# Designing a nanobody against a glutaredoxin family protein

The target was a glutaredoxin family protein from Verrucomicrobiota: MKEKPIVYVKSGCPWCIEAEAYLKKKGIEYTVKEVRSDPAAMAEMVEISGQSKAPTMKLGGAVLADFGVEELVPFLAEQGVS

The starting nanobody, numbered sequentially like the target, was: EVQLQASGGGLVQAGGSLRLSCAASGSVRRINTAAWYRQSPGKERELVAKSTVRGIYYADSVKGRFTISNDAAKNTVDLQMNSLKPEDTAVYYCNAHIRLPRPGMKVIVDVWGQGTQVTVSS

Computed backbone of the complex, before any changes:
Amino acid sequence: MKEKPIVYVKSGCPWCIEAEAYLKKKGIEYTVKEVRSDPAAMAEMVEISGQSKAPTMKLGGAVLADFGVEELVPFLAEQGVS
Amino acid sequence: EVQLQASGGGLVQAGGSLRLSCAASGSVRRINTAAWYRQSPGKERELVAKSTVRGIYYADSVKGRFTISNDAAKNTVDLQMNSLKPEDTAVYYCNAHIRLPRPGMKVIVDVWGQGTQVTVSS
Repeated sequence: MKEKPIVYVKSGCPWCIEAEAYLKKKGIEYTVKEVRSDPAAMAEMVEISGQSKAPTMKLGGAVLADFGVEELVPFLAEQGVS
Repeated sequence: EVQLQASGGGLVQAGGSLRLSCAASGSVRRINTAAWYRQSPGKERELVAKSTVRGIYYADSVKGRFTISNDAAKNTVDLQMNSLKPEDTAVYYCNAHIRLPRPGMKVIVDVWGQGTQVTVSS
């Protein structure tokens, strides 16, 4: 994997908690940007995904928006991550 | 595969106008965010104009002279450049975040077009 995923999260969001738990279980290193407390992170998420729902993941040139783990698994496989 | 094709560059006299066009082709559901950047020799690439779902932004140096516009039917993003100055001479690049037509998944890809040269003579 050439770049670490960036995961945009909202504090207290259950889907975000599940996504991070999955990434940690798989040993995938990632960067977190919390969008409720960081307006620049929110703007970034909206610009790359066209919407404001979390979790959203940027992985290289691809973005998976407003996802659960069931979408995350095939997305990571397509990008060559587990 | 999604591609962006930039066109419309050329040589123009100061005070003149050009219209750049950026066309998305391939499997495109829609363009979410589109932008035009430019790069002059020896300088960093700079944002010129950006169209997002939240609004449109222009660099201070082009406000009132340049207009970005989207055509969803054609999947194009244009940059109308009026009152051109020699300082606008640069290679112009379009960039877009494009939503793919994926059932059950919201996948967006970041795509860049090849540059198009704009030269403004005094």

All structures and binding effects described here were predicted, and none was measured.

## Trial 1

Following Arg30Lys in CDR1 and Val53Pro in CDR2, the binder was predicted to bind more strongly than the starting design. Neither residue at position 30 made a lasting contact. Val53 had rested against the target's Gly50, whereas Pro53 also reached the helical Val46. Proline offers a nonpolar ring and restrains the backbone, either of which may have helped, although the two mutations were not separated. This variant became the incumbent, the best design so far.

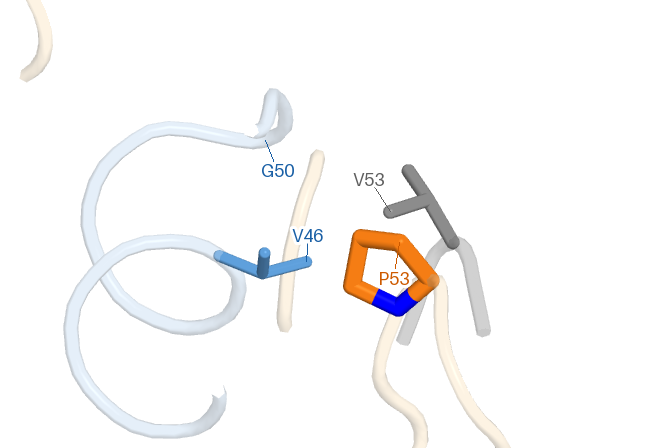
Val53Pro beside target Val46 and Gly50, with the old side chain gray, the new one orange and target residues blue. In every panel, a dashed line is a polar contact in that particular model; the text counts only contacts that most of the models share.

## Trial 2

With His97Tyr engineered into CDR3, the target was predicted to find the binder a tighter partner. Histidine had met only the target's Ile48. Tyrosine kept that contact and extended to Lys58 and Val63 on the target's strands. The larger ring probably covered more nonpolar surface, to which the hydrocarbon stem of a lysine can contribute. Tyr97 was carried forward.

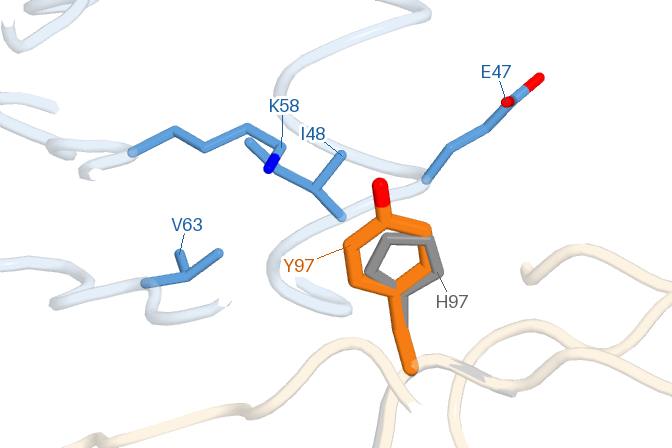
His97Tyr with target Glu47, Ile48, Lys58 and Val63.

## Trial 3

For Lys30Arg with Tyr97His, the predicted change in binding was a decrease. Position 30 again had no persistent partner, while His97 retained the target's Ile48 but gave up Lys58 and Val63. This mirrored trial 2 and pointed to the loss of tyrosine as the likely cause. The incumbent was retained.

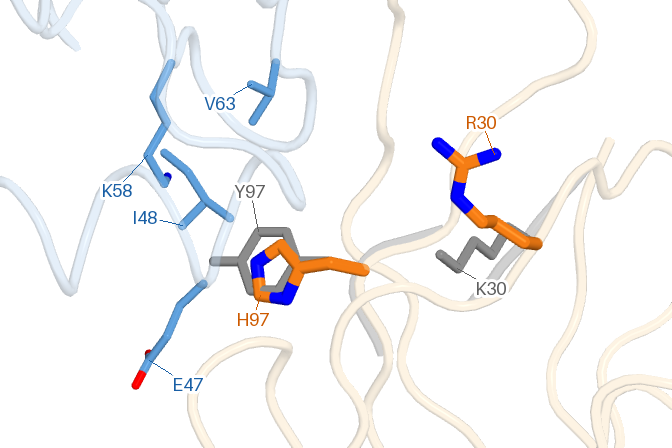
Tyr97His and Lys30Arg, with target Glu47, Ile48, Lys58 and Val63.

## Trial 4

When the binder took on Tyr97Lys, Lys106Met and Val109Tyr, all in CDR3, the result was a large predicted loss of binding. The variant could not be placed reliably on the target, so its contacts were unknown. It lacked both the Tyr97 ring and the charge of Lys106, which had paired with the target's Asp66, and it put a bulky residue where Val109 had only grazed target Gly61. Any of these could have contributed, and none was kept.

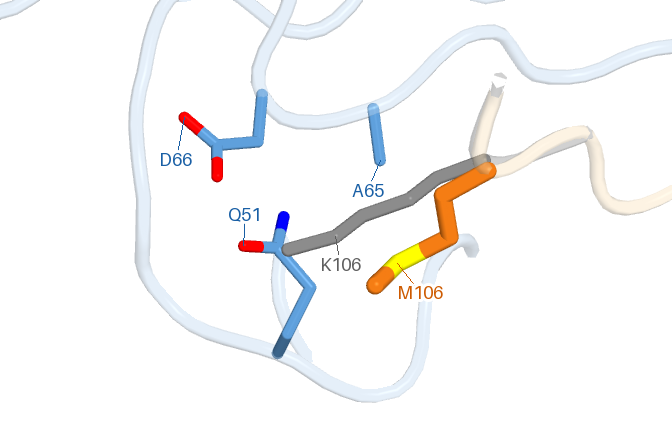
Lys106Met with target Gln51, Ala65 and Asp66.

## Trial 5

Under Arg54Leu in CDR2, with Arg99Gln and Gly104Asp in CDR3, the interface was predicted to become stronger. Arg54 had lain against the target's Val46; Leu54 covered both Val46 and Ala43, a small nonpolar patch on one helix. Position 99 stayed out of steady contact, position 104 still only brushed target Glu71, and the binder's Met105 lost touch with target Phe75. Leucine offered the most visible explanation, but the gain belonged to the three mutations together, and all entered the incumbent.

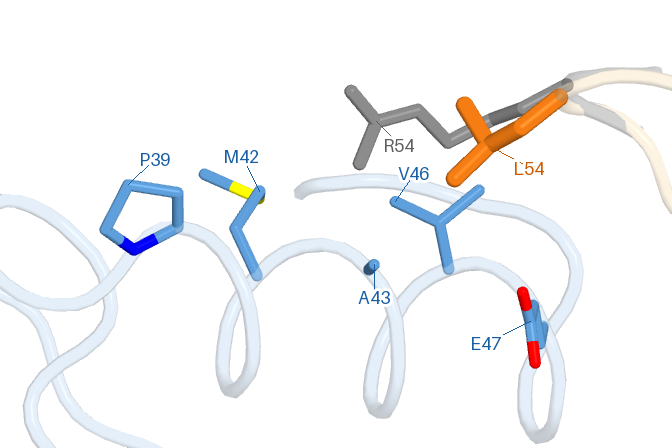
Arg54Leu with target Pro39, Met42, Ala43, Val46 and Glu47.

## Trial 6

Following Leu54Ser, Arg102His and Asp110Tyr, the binder was predicted to bind far more weakly. The small, polar Ser54 left the target's Ala43 and Val46 uncovered, and His102 did not replace the salt bridge from Arg102 to target Glu78. The binder's Met105 also slipped from target Pro74. Tyr110 preserved the backbone hydrogen bond to target Gly61, so the damage more plausibly arose at positions 54 and 102. The variant was discarded.

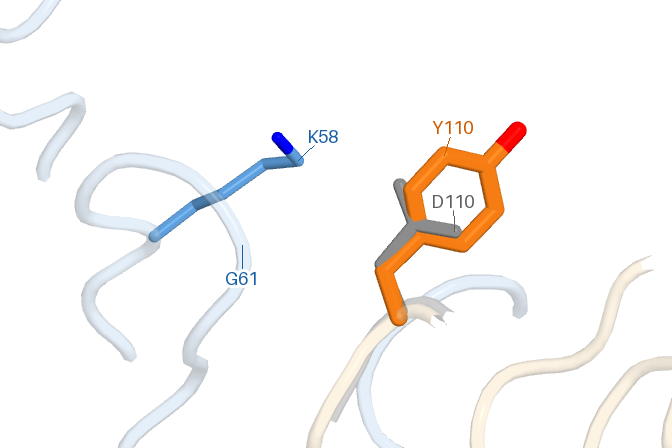
Asp110Tyr with target Lys58 and Gly61.

## Trial 7

With Asp104Val engineered into the binder, the target was expected to find it a looser partner. Both residues made only glancing contact with the target's Glu71, so the contacts did not explain the result. Valine may have been poorly suited to an exposed site or to the local shape of CDR3. Asp104 stayed.

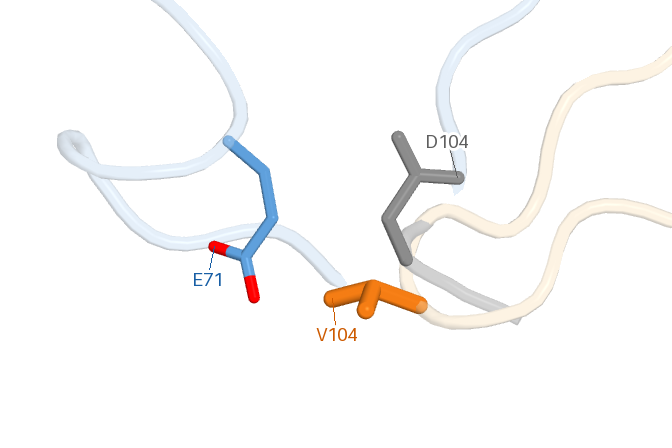
Asp104Val beside target Glu71.

## Trial 8

For Met105Tyr in CDR3, the computed change in binding was a decrease. Methionine had nestled against the target's Leu64, Glu71 and Pro74, between a strand and a helix. Tyrosine kept Leu64 and Glu71 and added a hydrogen bond to target Glu78, but lost Pro74. A flexible, unbranched chain apparently fitted here better than a rigid ring, even one bringing a new polar interaction. Met105 was retained.

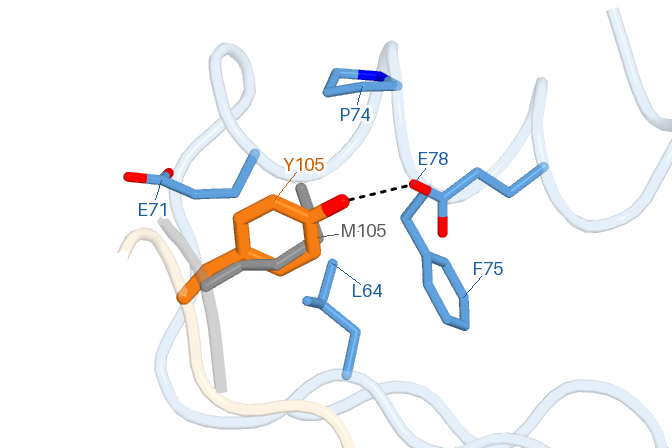
Met105Tyr with target Leu64, Glu71, Pro74, Phe75 and Glu78.

## Trial 9

When the binder took on Thr33Glu in CDR1 and Thr52Met in CDR2, the result was a large predicted loss of binding. Thr33 had formed a hydrogen bond with the backbone of the target's Glu47. Glu33 lost that bond and brought a negative charge close to the same acidic residue. Met52 lay against Glu47 much as Thr52 had, making repulsion and the missing bond the likelier causes. Both threonines stayed.

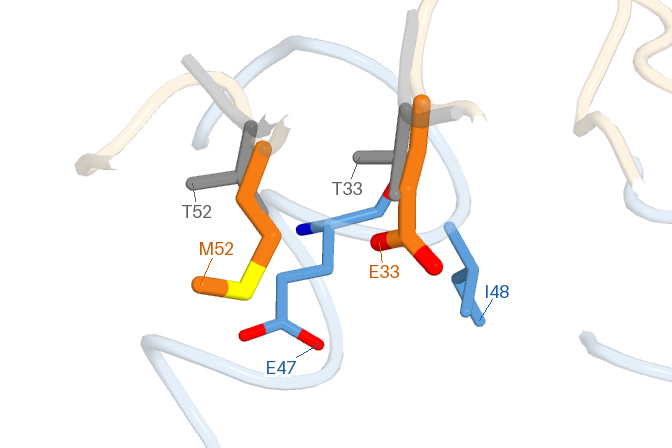
Thr33Glu and Thr52Met with target Glu47 and Ile48.

## Trial 10

Under Pro53Ser, Leu54Arg and Tyr97Leu, the modelled interface became much weaker. Ser53 lost the target's Val46, Arg54 merely skimmed Ala43, and Leu97 reached only Ile48. The effects extended to CDR1, where Asn32 left target Gly50 and Thr33 lost its hydrogen bond to the Glu47 backbone. Thinning several nonpolar contacts at once may have loosened this whole side of the interface. The incumbent was unchanged.

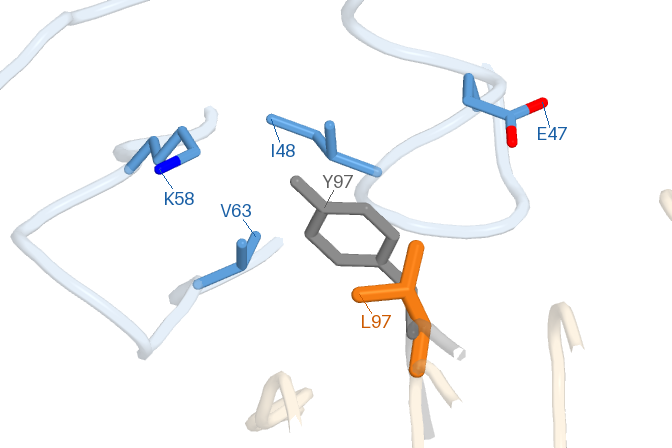
Tyr97Leu with target Glu47, Ile48, Lys58 and Val63.

## Trial 11

Following Thr52Ser, Leu54Asp and Asp110His, the binder was predicted to bind more weakly. Ser52, lacking threonine's methyl group, no longer held against the target's Glu47, although the binder's Thr33 and Lys50 gained contact there. Asp54 hardly engaged target Ala43 and Val46, as might be expected of a charged group facing nonpolar surface. His110 kept the backbone bond to target Gly61, which needs no particular side-chain group. None of these mutations was adopted.

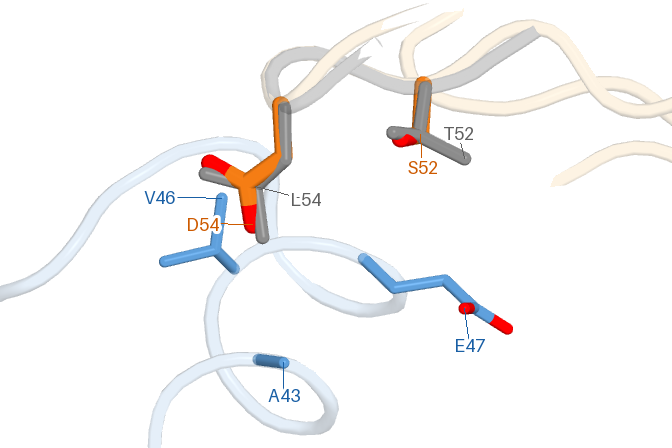
Leu54Asp and Thr52Ser with target Ala43, Val46 and Glu47.

## Trial 12

With Asp104Ile engineered into the binder, the target was predicted to find it a looser partner. Like aspartate, isoleucine scarcely met the target's Glu71, and the contacts again supplied no explanation. The agreement with trial 7 suggested that a nonpolar, beta-branched residue was unsuitable at this loop position. Asp104 remained.

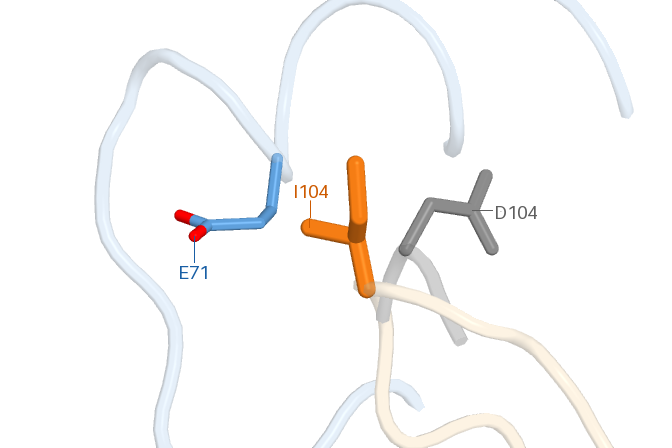
Asp104Ile beside target Glu71.

## Trial 13

For Leu54Arg, Arg102Phe and Lys106Leu together, the predicted change in binding was a large decrease. Arg54 held the target's Val46 but not Ala43, and Phe102 forfeited the salt bridge to target Glu78. Leu106 kept the backbone hydrogen bond to target Ala65 and added contact with Gln51, while the binder's Met105 lost target Pro74. That loss had also accompanied replacement of Arg102 in trial 6, hinting that the salt bridge helped position the loop. The incumbent stood.

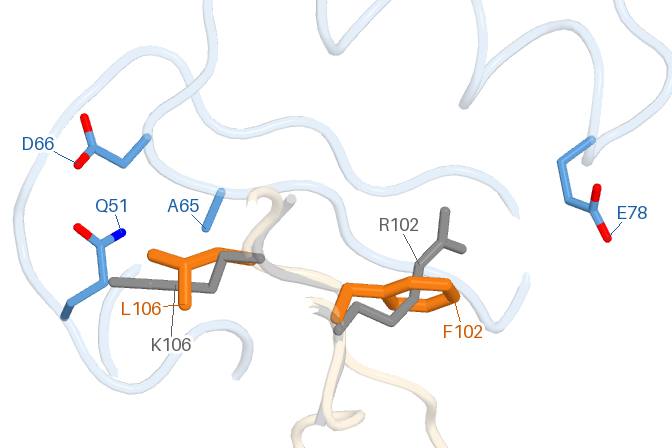
Lys106Leu and Arg102Phe with target Gln51, Ala65, Asp66 and Glu78.

## Trial 14

When the binder took on Lys50His in CDR2, the result was a predicted loss of binding. Lys50 had formed a salt bridge with the target's Glu47, whereas histidine found no stable contact. Being shorter and mostly uncharged at neutral pH, it probably lacked both the reach and the charge required. Lys50 was kept.

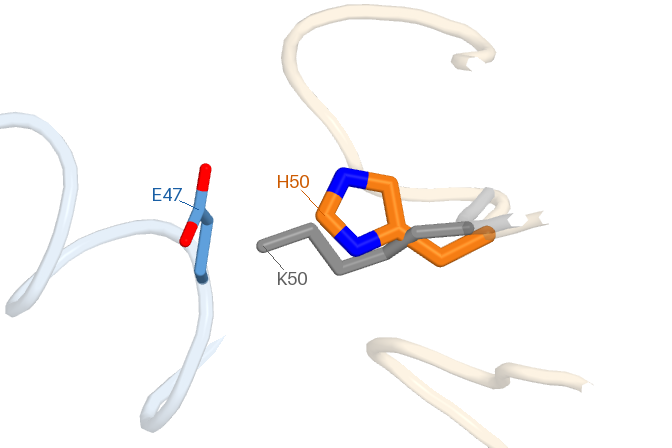
Lys50His beside target Glu47.

## Trial 15

Under Tyr97Met, Asp104Asn and Met105Ile, the interface was predicted to become much weaker. Met97 touched the target's Ile48 but not Lys58 or Val63, and the shorter, branched Ile105 held Leu64 and Glu71 but not Pro74. Asn104 lost even the marginal contact with target Glu71. The changes at 97 and 105 echoed those in trials 3 and 8, and their costs may have accumulated. The variant was set aside.

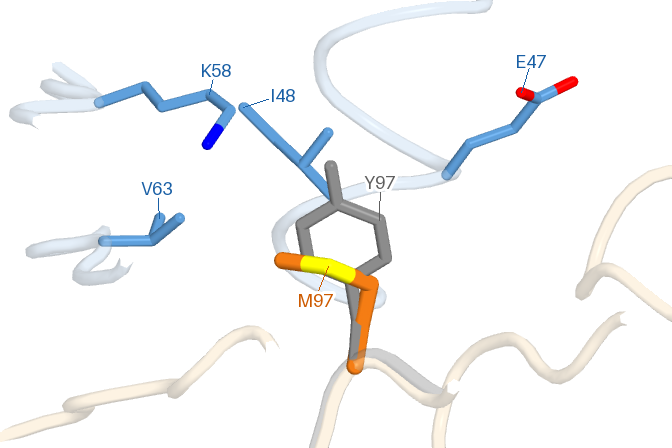
Tyr97Met with target Glu47, Ile48, Lys58 and Val63.

## Trial 16

Following Ile108Pro in CDR3, the binder was predicted to bind far more weakly. No dependable arrangement of the complex emerged. Ile108 had fitted against the target's Ser49 and Val63 and formed a backbone hydrogen bond with Val63, amid similar bonds from binder residues 106 and 110. Proline has no amide hydrogen to donate and distorts extended strands, so it probably disrupted this pairing as well as removing the isoleucine's bulk. Ile108 was retained.

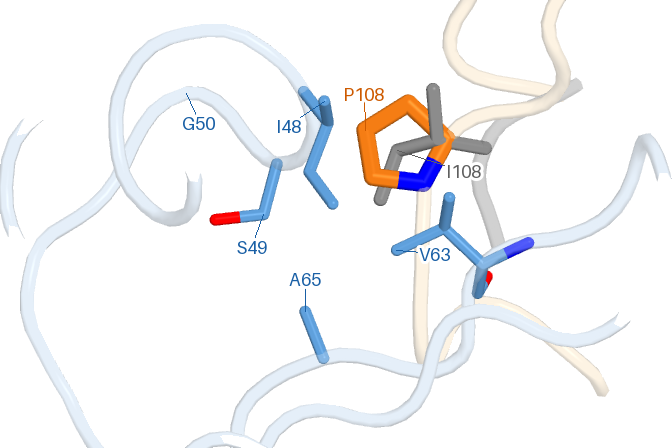
Ile108Pro laid onto the incumbent's pose, with target Ile48, Ser49, Gly50, Val63 and Ala65.

## Trial 17

With Pro53Val and Tyr97Leu engineered into the binder, the target was expected to find it a much looser partner. Leu97 again reached the target's Ile48 alone, abandoning Lys58 and Val63. Val53 kept target Val46 and added Gly50, so any cost of removing proline was not evident in the contacts and may have involved loop rigidity. Neither mutation was carried forward.

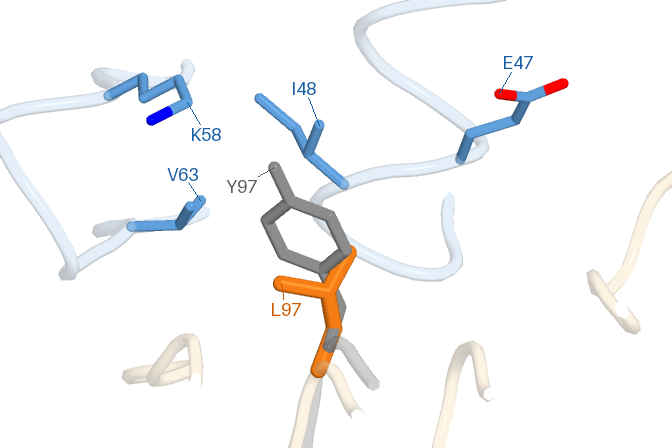
Tyr97Leu with target Glu47, Ile48, Lys58 and Val63.

## Trial 18

For Lys30Arg, Gly55Ala and Tyr97Leu, the computed change in binding was a decrease. Position 30 only brushed the target's Gly50 with either side chain, and position 55 in CDR2 had no regular partner. Leu97 once more missed target Lys58 and Val63, the likeliest cause. The penalty was milder than in trial 17, consistent with a benefit from Pro53, though the other mutations prevented a clean comparison. The incumbent was retained.

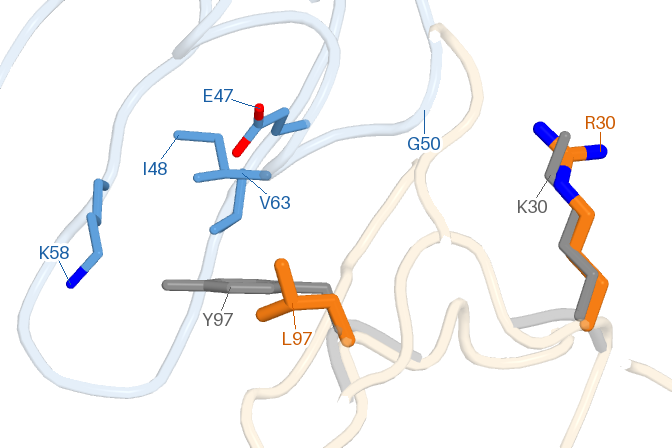
Tyr97Leu and Lys30Arg with target Glu47, Ile48, Gly50, Lys58 and Val63.

## Trial 19

When the binder took on Lys50Arg and Asp104Leu, the result was a predicted loss of binding. Although still positive, Arg50 made only slight contact with the target's Glu47 and formed no salt bridge, suggesting that geometry mattered alongside charge. Leu104 remained at the fringe of target Glu71, and the binder's Met105 regained target Phe75. Either mutation could have contributed, since other nonpolar residues at 104 had also fared poorly. Neither was kept.

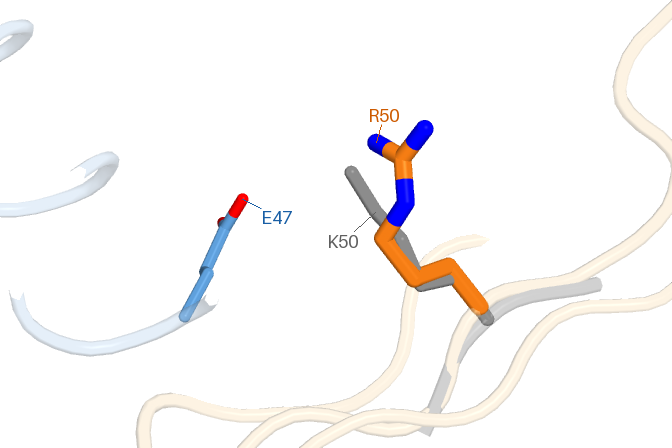
Lys50Arg beside target Glu47.

## The resulting design and what the target favored

The best design was that of trial 5, carrying Arg30Lys, Val53Pro, Arg54Leu, His97Tyr, Arg99Gln and Gly104Asp. It was predicted to bind far more strongly than the starting nanobody, with a confidently modelled interface.

Its sequence was: EVQLQASGGGLVQAGGSLRLSCAASGSVRKINTAAWYRQSPGKERELVAKSTPLGIYYADSVKGRFTISNDAAKNTVDLQMNSLKPEDTAVYYCNAYIQLPRPDMKVIVDVWGQGTQVTVSS

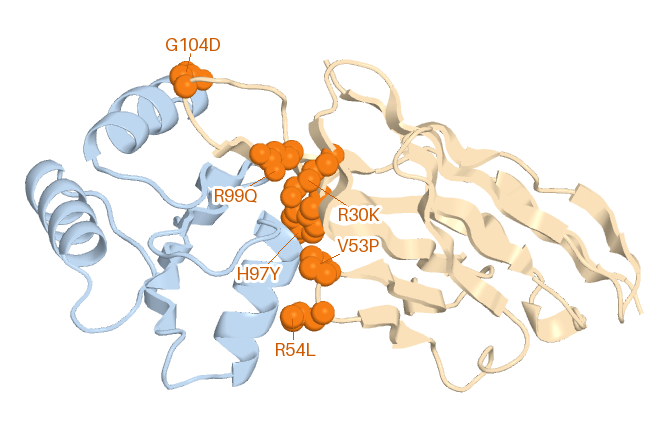
The final complex, with the target pale blue, the binder pale orange and side chains differing from the start shown as orange spheres.

The predictions favored a CDR3 that paired with the target's strand edge, through backbone hydrogen bonds from binder positions 106, 108 and 110 to target Ala65, Val63 and Gly61. The bonds at 106 and 110 survived side-chain changes, while position 108 was served by the nonpolar isoleucine. Position 97 favored tyrosine, the only residue tried that was seen to span target Ile48, Lys58 and Val63. Position 105 favored flexible methionine against target Leu64, Glu71 and Pro74.

Along the target's helices, the predictions favored Pro53 and Leu54 over the nonpolar patch at Ala43 and Val46, and Arg102 opposite Glu78, though these preferences came from combined mutations. Target Glu47 was best met by a salt bridge from Lys50, a hydrogen bond from Thr33 to its backbone and contact with Thr52, while the binder's Asn32 bonded to the backbone of target Ser49.

The predictions argued against proline within the paired strand, an acidic residue at 33, polar or charged residues at 54, smaller side chains at 97, nonpolar branched residues at 104 and the loss of either salt bridge.